# A minibinder against GTP pyrophosphokinase Rsh

A phenylalanine, flanked by leucines and a valine, marks this site on the bacterial GTP pyrophosphokinase Rsh. All structures and outcomes here are computed predictions, untested by experiment.

Target sequence: MAQKEYQLGTFVKALAFAAAKHRNQRRKDAEASPYINHPIALADVLVNEGNVTDDVVLCAAILHDTIEDTKTTAEELKEQFGARVTSVVLEVTDDKSLDKEVRKQKQIEHAPHVSREAKLVKLADKICNLRDILASPPANWTPERKQRYFEWASNVVAGLRGAHPGLEAVFDGLFARRTELG

Starting binder: MSEEEELKELIERLREVFLELMRGKDFYESLVRVLKKYFELRGYKFDYEYDDDGFRLNLEPIDEQ

Folding the sequences together gives this model.
């Protein structure tokens, strides 16, 4: 099967696109940092902790919240980045018309059935989210709410097992720190 | 477009991204860390440094001996 040839600018294009789409979006941490820091953190985990440098995976990680959180459409992503990147982004995009608890349950149910690329993006996302909760949790979260998030994340990751043993171990190390949540 | 011109265009685009995303030191370190590895595996050296107008980004082919 032919491997996609090296396109040096593809990841940079995705980064610029996501930065523009998230320009006015802020994280819910204490500093209200730029939202784009989250997709960059996913890419950092994938590249530097997972040795995952595939352009489809990295572009999808950078773009993973553009449809969910901005006015970006699947059609726009397909035009800019092609069908494979768009498919992966769609696999990791929640249906915001559904209640929050239904969406969380669907992530658990869908995790074993998404593509390998989507599993890698989702695994990186859960790693980043656990790190953020350990370091700078949302201001109004109780220790019990943090514990429930960790348990839910573990249930999602259970469906991702087999995708990347190294990143799975990173997640497990973070999950073991749930005793620090108070 | 020549390889050199393509690299210059990529650097210009990256510079605009860095300027738009100006937040704490940890953000720049993470992005720089990602870009260094990404480009190294593709045969390029990515660096950043300070200058009078802020920071300077460099991207060039790795010199093979």
């Amino acid at each position: 099967m032919a491997q996609k040839e090296y396109q040096l600018g593809t990841f940079v294009k995705a980064l610029a696109f996501a930065a523009a789409k998230h320009r006015n979006q802020r994280r819910k941490d204490a500093e209200a940092s730029p939202y784009i820091n989250h997709p960059i953190a996913l890419a950092d985990v994938l590249v530097n902790e997972g040795n995952v440098t595939d352009d489809v995976v990295l572009c999808a990680a950078i773009l993973h919240d553009t449809i969910e959180d901005t006015k970006t459409t699947a059609e726009e992503l397909k035009e800019q980045f092609g069908a494979r990147v768009t498919s992966v982004v769609l696999e990791v995009t929640d249906d915001k018309s559904l209640d929050k608890e239904v969406r969380k349950q669907k992530q658990i149910e869908h995790a074993p059935h998404v593509s390998r690329e989507a599993k890698l993006v989702k695994l990186a996302d859960k790693i980043c989210n656990l790190r953020d909760i350990l370091a700078s949790p949302p201001a109004n979260w109780t220790p019990e709410r943090k514990q429930r998030y960790f348990e839910w994340a573990s249930n999602v990751v259970a469906g991702l097992r087999g995708a990347h043993p190294g990143l799975e171990a990173v997640f497990d190390g973070l999950f073991a720190r749930r005793t620090e949540l108070g | 477009m020549s390889e050199e011109e393509e690299l210059k265009e990529l650097i210009e685009r990256l510079r605009e991204v860095f300027l738009e995303l100006m937040r704490g030191k940890d953000f720049y370190e993470s992005l720089v860390r990602v870009l260094k590895k990404y480009f190294e595996l593709r045969g390029y050296k990515f660096d950043y440094e300070y200058d009078d107008d802020g920071f300077r980004l460099n991207l060039e082919p790795i010199d093979e001996q």

The binder's first helix lies along target Leu8, Val12 and Leu15, while its second covers target Phe11 and reaches Asp44 and Asp55. The connecting loop passes target Asn37. Each variant is made from, and compared with, the baseline, meaning the best design so far.

## The rim of the interface

Leu41Phe and Tyr44Lys replace binder residues resting on target Thr53 and Leu8, respectively. The variant is predicted to associate about as readily as the baseline and is set aside. Both new side chains keep those partners, suggesting some tolerance at this edge.

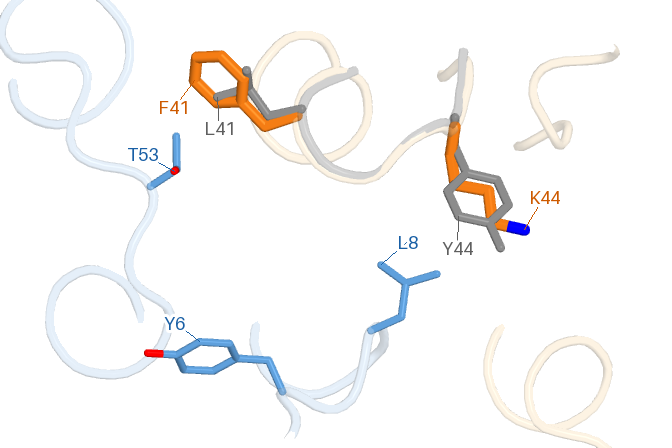
Leu41Phe and Tyr44Lys beside target Tyr6, Leu8 and Thr53, with old side chains gray, new ones orange and target residues blue. Here and below, any dashes link polar atoms that lie close in one sampled model; the text counts only contacts that most of the models share.

Asp26Gly changes a loop residue without a steady target contact, and Leu41Lys changes the neighbor of target Thr53. With these mutations, the binder is expected to bind far better, and both enter the baseline. Lys41 still meets Thr53, Gly26 brushes target Pro34 and Asn37, and the backbone of binder Phe27 gains a hydrogen bond to Asn37. Glycine's flexibility may let the loop settle, though neither mutation is tested alone.

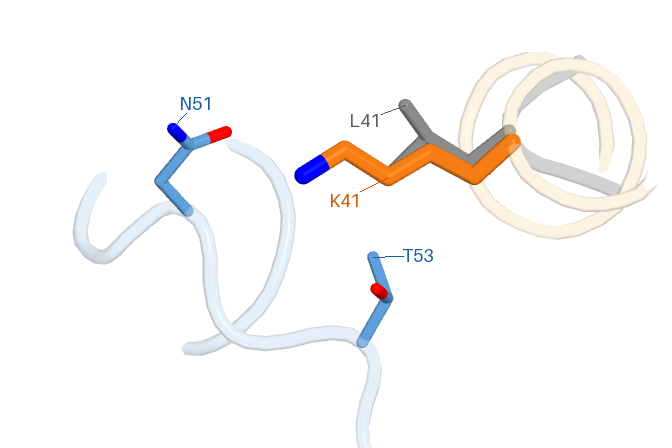
Leu41Lys beside target Asn51 and Thr53.

Glu6Gln and Glu40Ala remove two binder charges, neither in steady contact with the target. The modelled interaction keeps roughly its strength, and the baseline stands. The replacements make no lasting contact either.

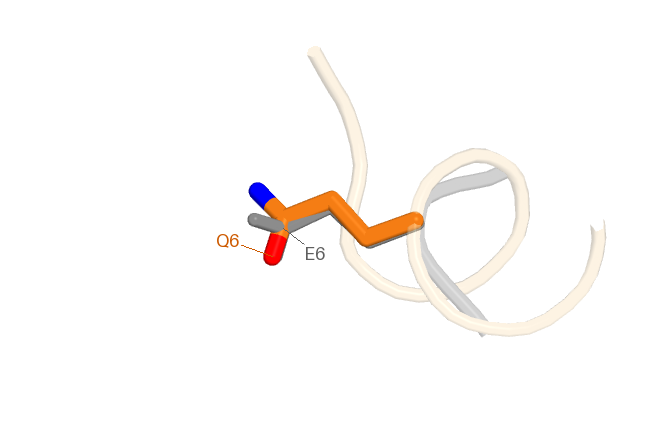
Glu6Gln, with no target residue close enough to draw.

## The helical faces

Leu21Ala shortens a side chain lying against target Ile40, while Tyr44Lys alters a partner of target Leu8. The prediction flags the pair as probably looser than the baseline, and it is dropped. Ala21 only grazes target Arg23 and Pro34, and the binder shifts, bringing its own Arg23 near the like-charged target Arg26. Since Lys44 is tolerated in the earlier pairing, lost hydrophobic bulk at position 21 is the likelier cause.

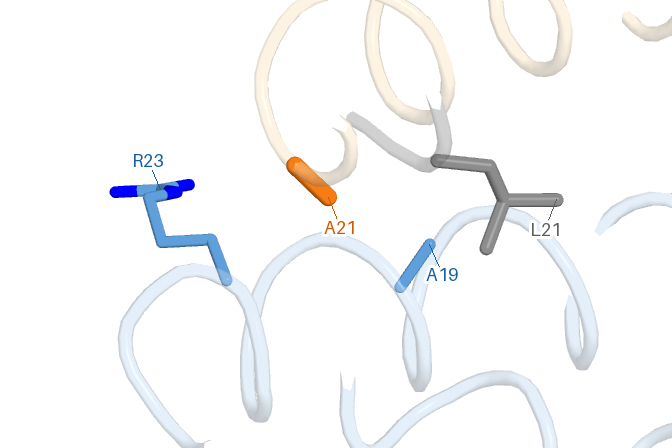
Leu21Ala near target Ala19 and Arg23, with the old binder laid onto the new pose.

Leu14Met changes a contact with target Val12, and Glu20Gln neutralizes the salt-bridge partner of target Arg23. Predicted association is about the same, so neither is kept. Met14 stays on Val12, while Gln20 hydrogen-bonds to the backbone of target Ala19, perhaps offsetting the lost bridge.

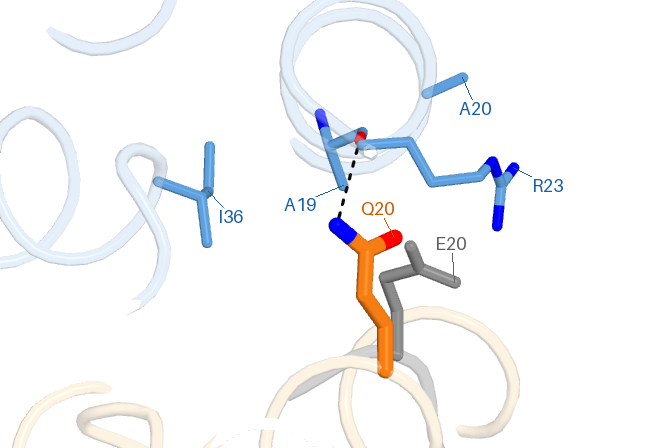
Glu20Gln among target Ala19, Ala20, Arg23 and Ile36.

Lys25Tyr replaces a loop residue skimming target Glu31, Pro34 and Asn37. Alongside it, Tyr38Lys removes a ring that sits against target Phe11 and Leu58 and hydrogen-bonds to Asp55. If both are made, predicted binding is far worse, and the baseline stays. No reliable pose emerges, so new contacts cannot be read. Lysine plausibly fills the ring's hydrophobic niche poorly, but the loop mutation may contribute.

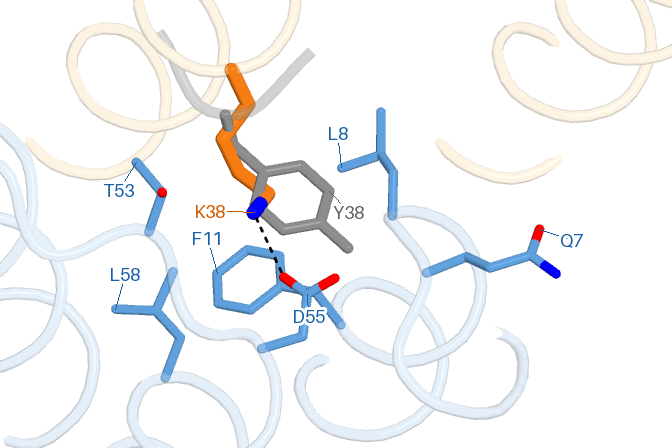
Tyr38Lys with target Gln7, Leu8, Phe11, Thr53, Asp55 and Leu58.

## The loop and the target's aspartates

Arg23Trp, Gly24Tyr, Gly26Ile and Lys41Thr come together. Binder Arg23 has no steady partner, both glycines brush target Pro34 (Gly26 also Asn37), and Lys41 rests on target Thr53. The computed interaction loses much of its strength, and all four are discarded. Tyr24 reaches target Ser33 and Pro34, but Trp23 and Ile26 find no partner and Thr41 scarcely meets Thr53. Hydrogen bonds to target Asn37 and Val47 disappear. Replacing the glycines may distort the loop.

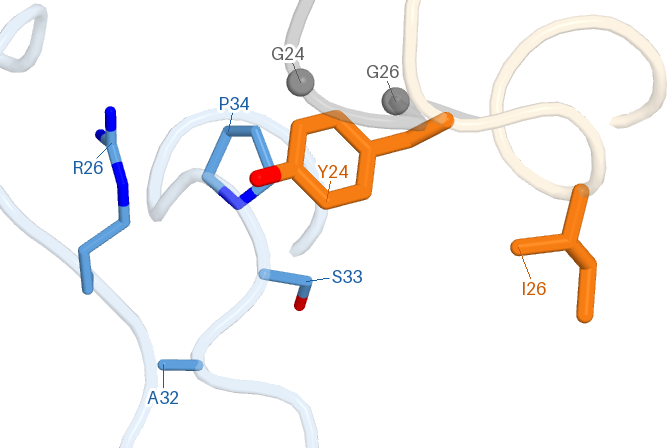
Gly24Tyr and Gly26Ile near target Arg26, Ala32, Ser33 and Pro34, with the old binder laid onto the new pose.

Phe27Asn removes a ring lying on target Asn37, and Arg33Gln removes the charge paired with target Asp44. In the prediction, this variant is probably indistinguishable from the baseline, which stays. Asn27 retains the backbone hydrogen bond to Asn37, while Gln33 just reaches target Asn48. The ring and this salt bridge both appear dispensable.

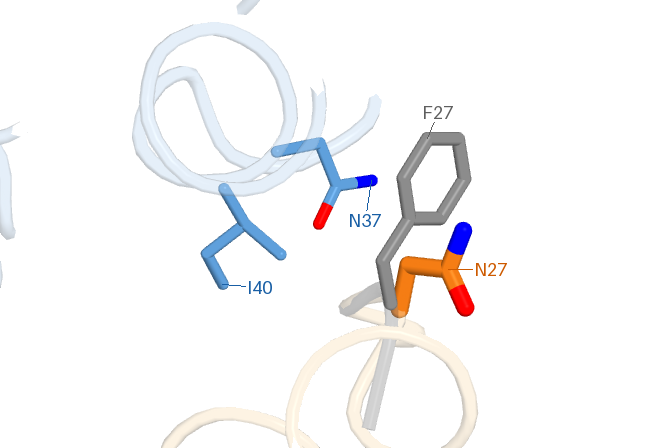
Phe27Asn beside target Asn37 and Ile40.

Phe27Met changes the same ring, while Arg42Asp replaces an arginine that touches target Leu8, hydrogen-bonds to the Thr53 backbone and forms a salt bridge with Asp55. The variant is predicted to associate less readily and is dropped. Met27 preserves the Asn37 contacts, but Asp42 keeps only Leu8. Putting an acid near target Asp55 is the likely cost.

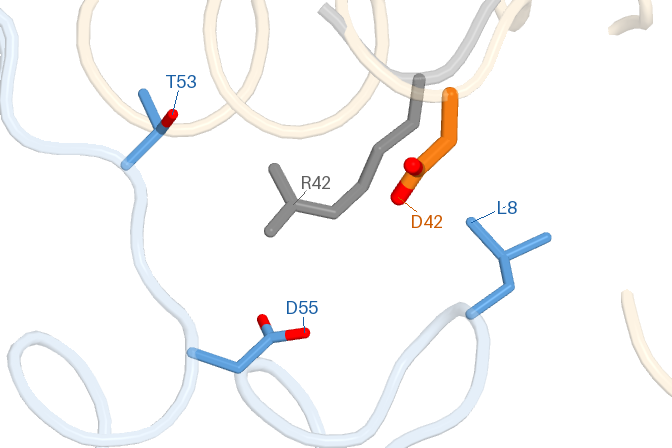
Arg42Asp beside target Leu8, Thr53 and Asp55.

Glu6Gln, at a position without steady contacts, returns with Ser30Thr, whose serine lightly touches target Ile40 and Asp44. With both made, the binder is expected to bind better, and they join the baseline. Thr30 sits more fully against those two residues, while Gln6 grazes target Glu5. Threonine's extra methyl is a plausible reason, since the earlier Gln6 variant changes little, but it is not isolated.

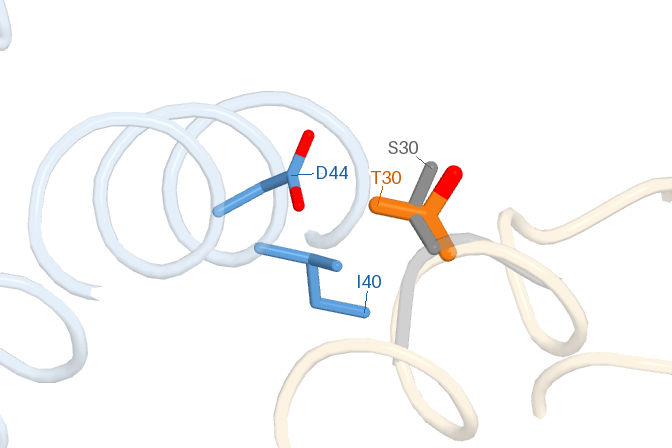
Ser30Thr against target Ile40 and Asp44.

## The hydrophobic patch and its neighbors

Leu14Gln makes a partner of target Val12 polar, and Arg42Glu reverses the charge facing target Asp55. The modelled interaction weakens greatly, so neither is retained. Gln14 remains on Val12, while Glu42 touches target Leu8 but loses the bonds to Thr53 and Asp55. Charge repulsion fits both acids tried at position 42, and an amide on a hydrophobic surface may add to the penalty.

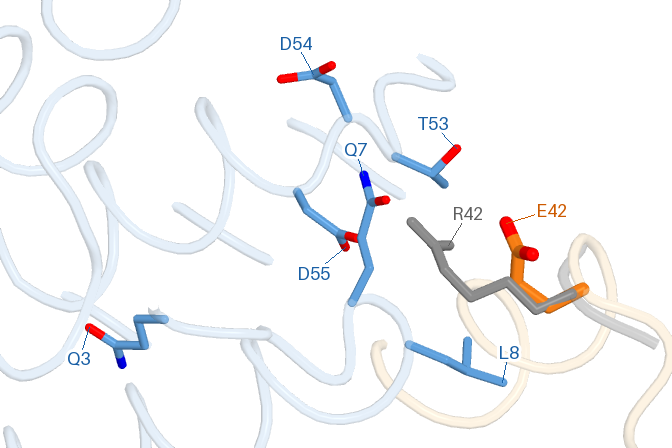
Arg42Glu with target Gln3, Gln7, Leu8, Thr53, Asp54 and Asp55.

Leu14Met, again at target Val12, is paired with Gly26Tyr, where the glycine skims target Pro34 and Asn37. The prediction flags this variant as probably far looser, and it is rejected. Met14 holds its contact, but Tyr26 finds no steady partner and binder Phe27 loses its backbone bond to Asn37. Given the earlier tolerance of Met14, the lost glycine is the stronger suspect.

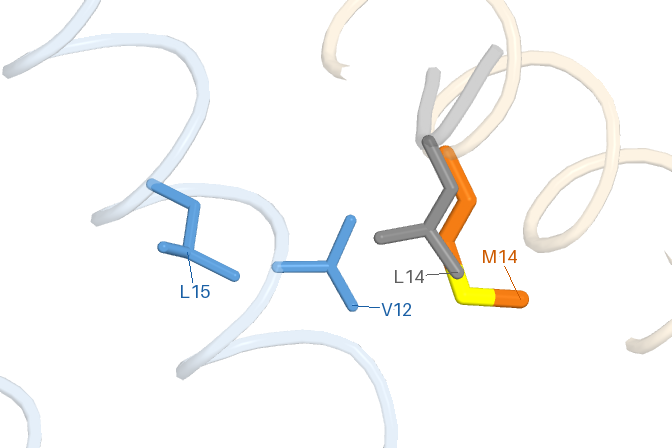
Leu14Met beside target Val12 and Leu15.

Leu7Ala trims a residue grazing target Leu8, and Tyr38Trp enlarges the ring against target Phe11, Asp55 and Leu58. The variant is computed to associate less readily, leaving the baseline unchanged. Ala7 loses contact, whereas Trp38 keeps those partners, including the hydrogen bond, and adds target Leu8 and Thr53. Binder Arg13 leaves target Val12, but the contacts do not clearly explain the decline.

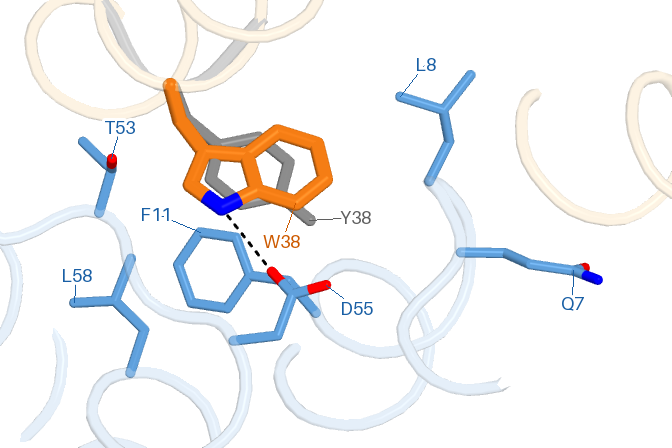
Tyr38Trp among target Gln7, Leu8, Phe11, Thr53, Asp55 and Leu58.

## The loop and the first helix

Lys25Val and Phe27Gln alter two binder residues whose backbones now both hydrogen-bond to target Asn37. If they are made, predicted binding is worse, so neither is kept. Gln27 preserves its bond, but Val25 merely brushes target Pro34 and Asn37. Its branched side chain may disfavor the backbone shape needed for the other bond.

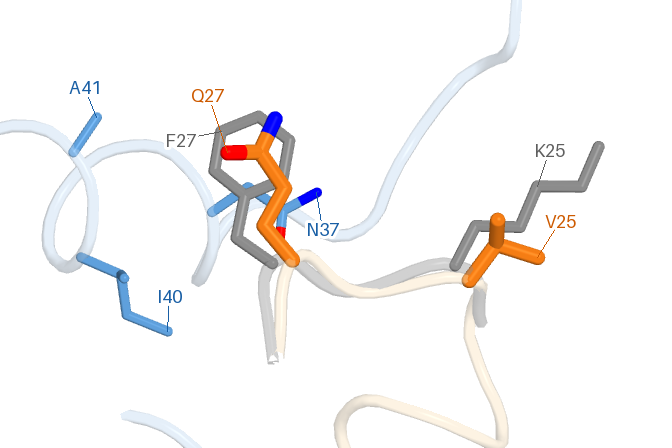
Phe27Gln and Lys25Val near target Asn37, Ile40 and Ala41.

Leu10Thr, Glu16Val, Val17Ile and Phe27Leu are combined. In the baseline, Leu10 covers target Leu8, Gly9 and Val12, Glu16 has no steady partner, Val17 meets target Ala16, and Phe27 lies on target Asn37. The modelled interaction gains strength, and all four are carried forward. Thr10 keeps only Val12, Val16 stays free, Ile17 adds target Leu15, and Leu27 preserves the Asn37 contacts. Fuller packing by isoleucine may help, though no single mutation can be credited.

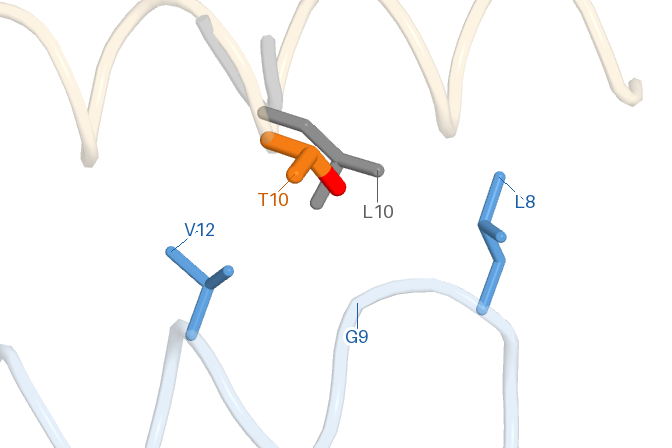
Leu10Thr beside target Leu8, Gly9 and Val12.

Gly24Asp replaces a glycine grazing target Pro34, and Lys25Ala changes a residue whose backbone bonds to target Asn37. The pair is flagged as probably far looser in the prediction and is dropped. Neither new residue holds a contact, and binder Leu27 also loses its bond to Asn37, again suggesting a change in loop shape.

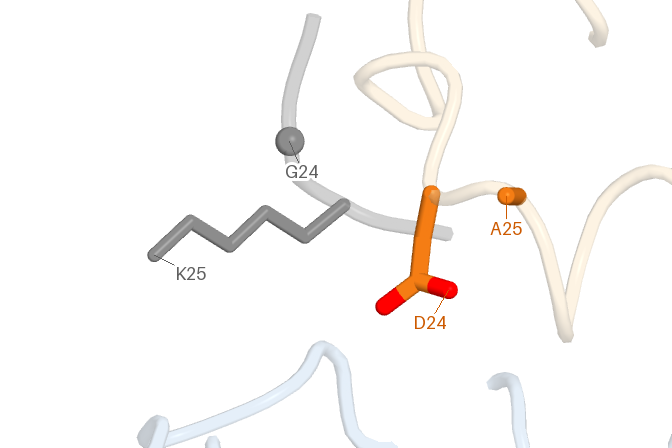
Lys25Ala and Gly24Asp, with the old binder laid onto the new pose and no target residue close enough to draw.

## The whole interface

The best design carries Glu6Gln, Leu10Thr, Glu16Val, Val17Ile, Asp26Gly, Phe27Leu, Ser30Thr and Leu41Lys. It is predicted to bind far better than the start, with a confidently modelled interface.

Final binder: MSEEEQLKETIERLRVIFLELMRGKGLYETLVRVLKKYFEKRGYKFDYEYDDDGFRLNLEPIDEQ

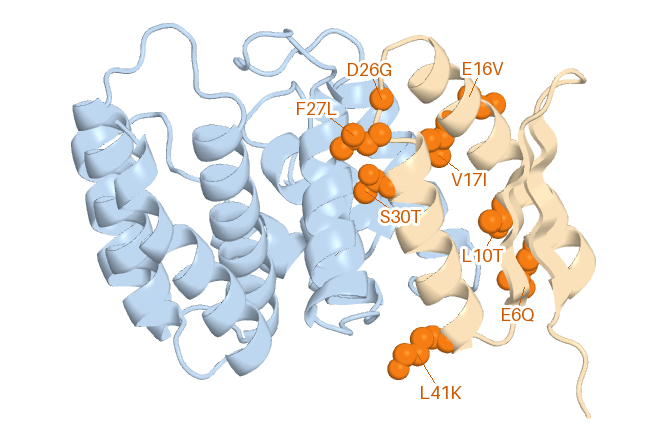
The final complex, with the target pale blue, the binder pale orange and side chains that differ from the start as orange spheres.

The predictions favor hydrophobic cover over target Phe11, Val12, Leu15 and Ile40, supplied here by binder Leu14, Ile17, Leu21, Leu31, Val34 and Leu35, with Thr30 alongside. Near target Asp55, they favor tyrosine at binder position 38, combining packing with a hydrogen bond, and arginine at 42 for the opposite charge. They also favor a binder loop of Gly24, Lys25 and Gly26 that presents its backbone to target Asn37, while the side chain at 27 has more freedom.

Judging from mutations made in combination, the predictions argue against replacing those glycines, placing an acid at binder position 42, shrinking Leu21, or exchanging Tyr38 for lysine or tryptophan.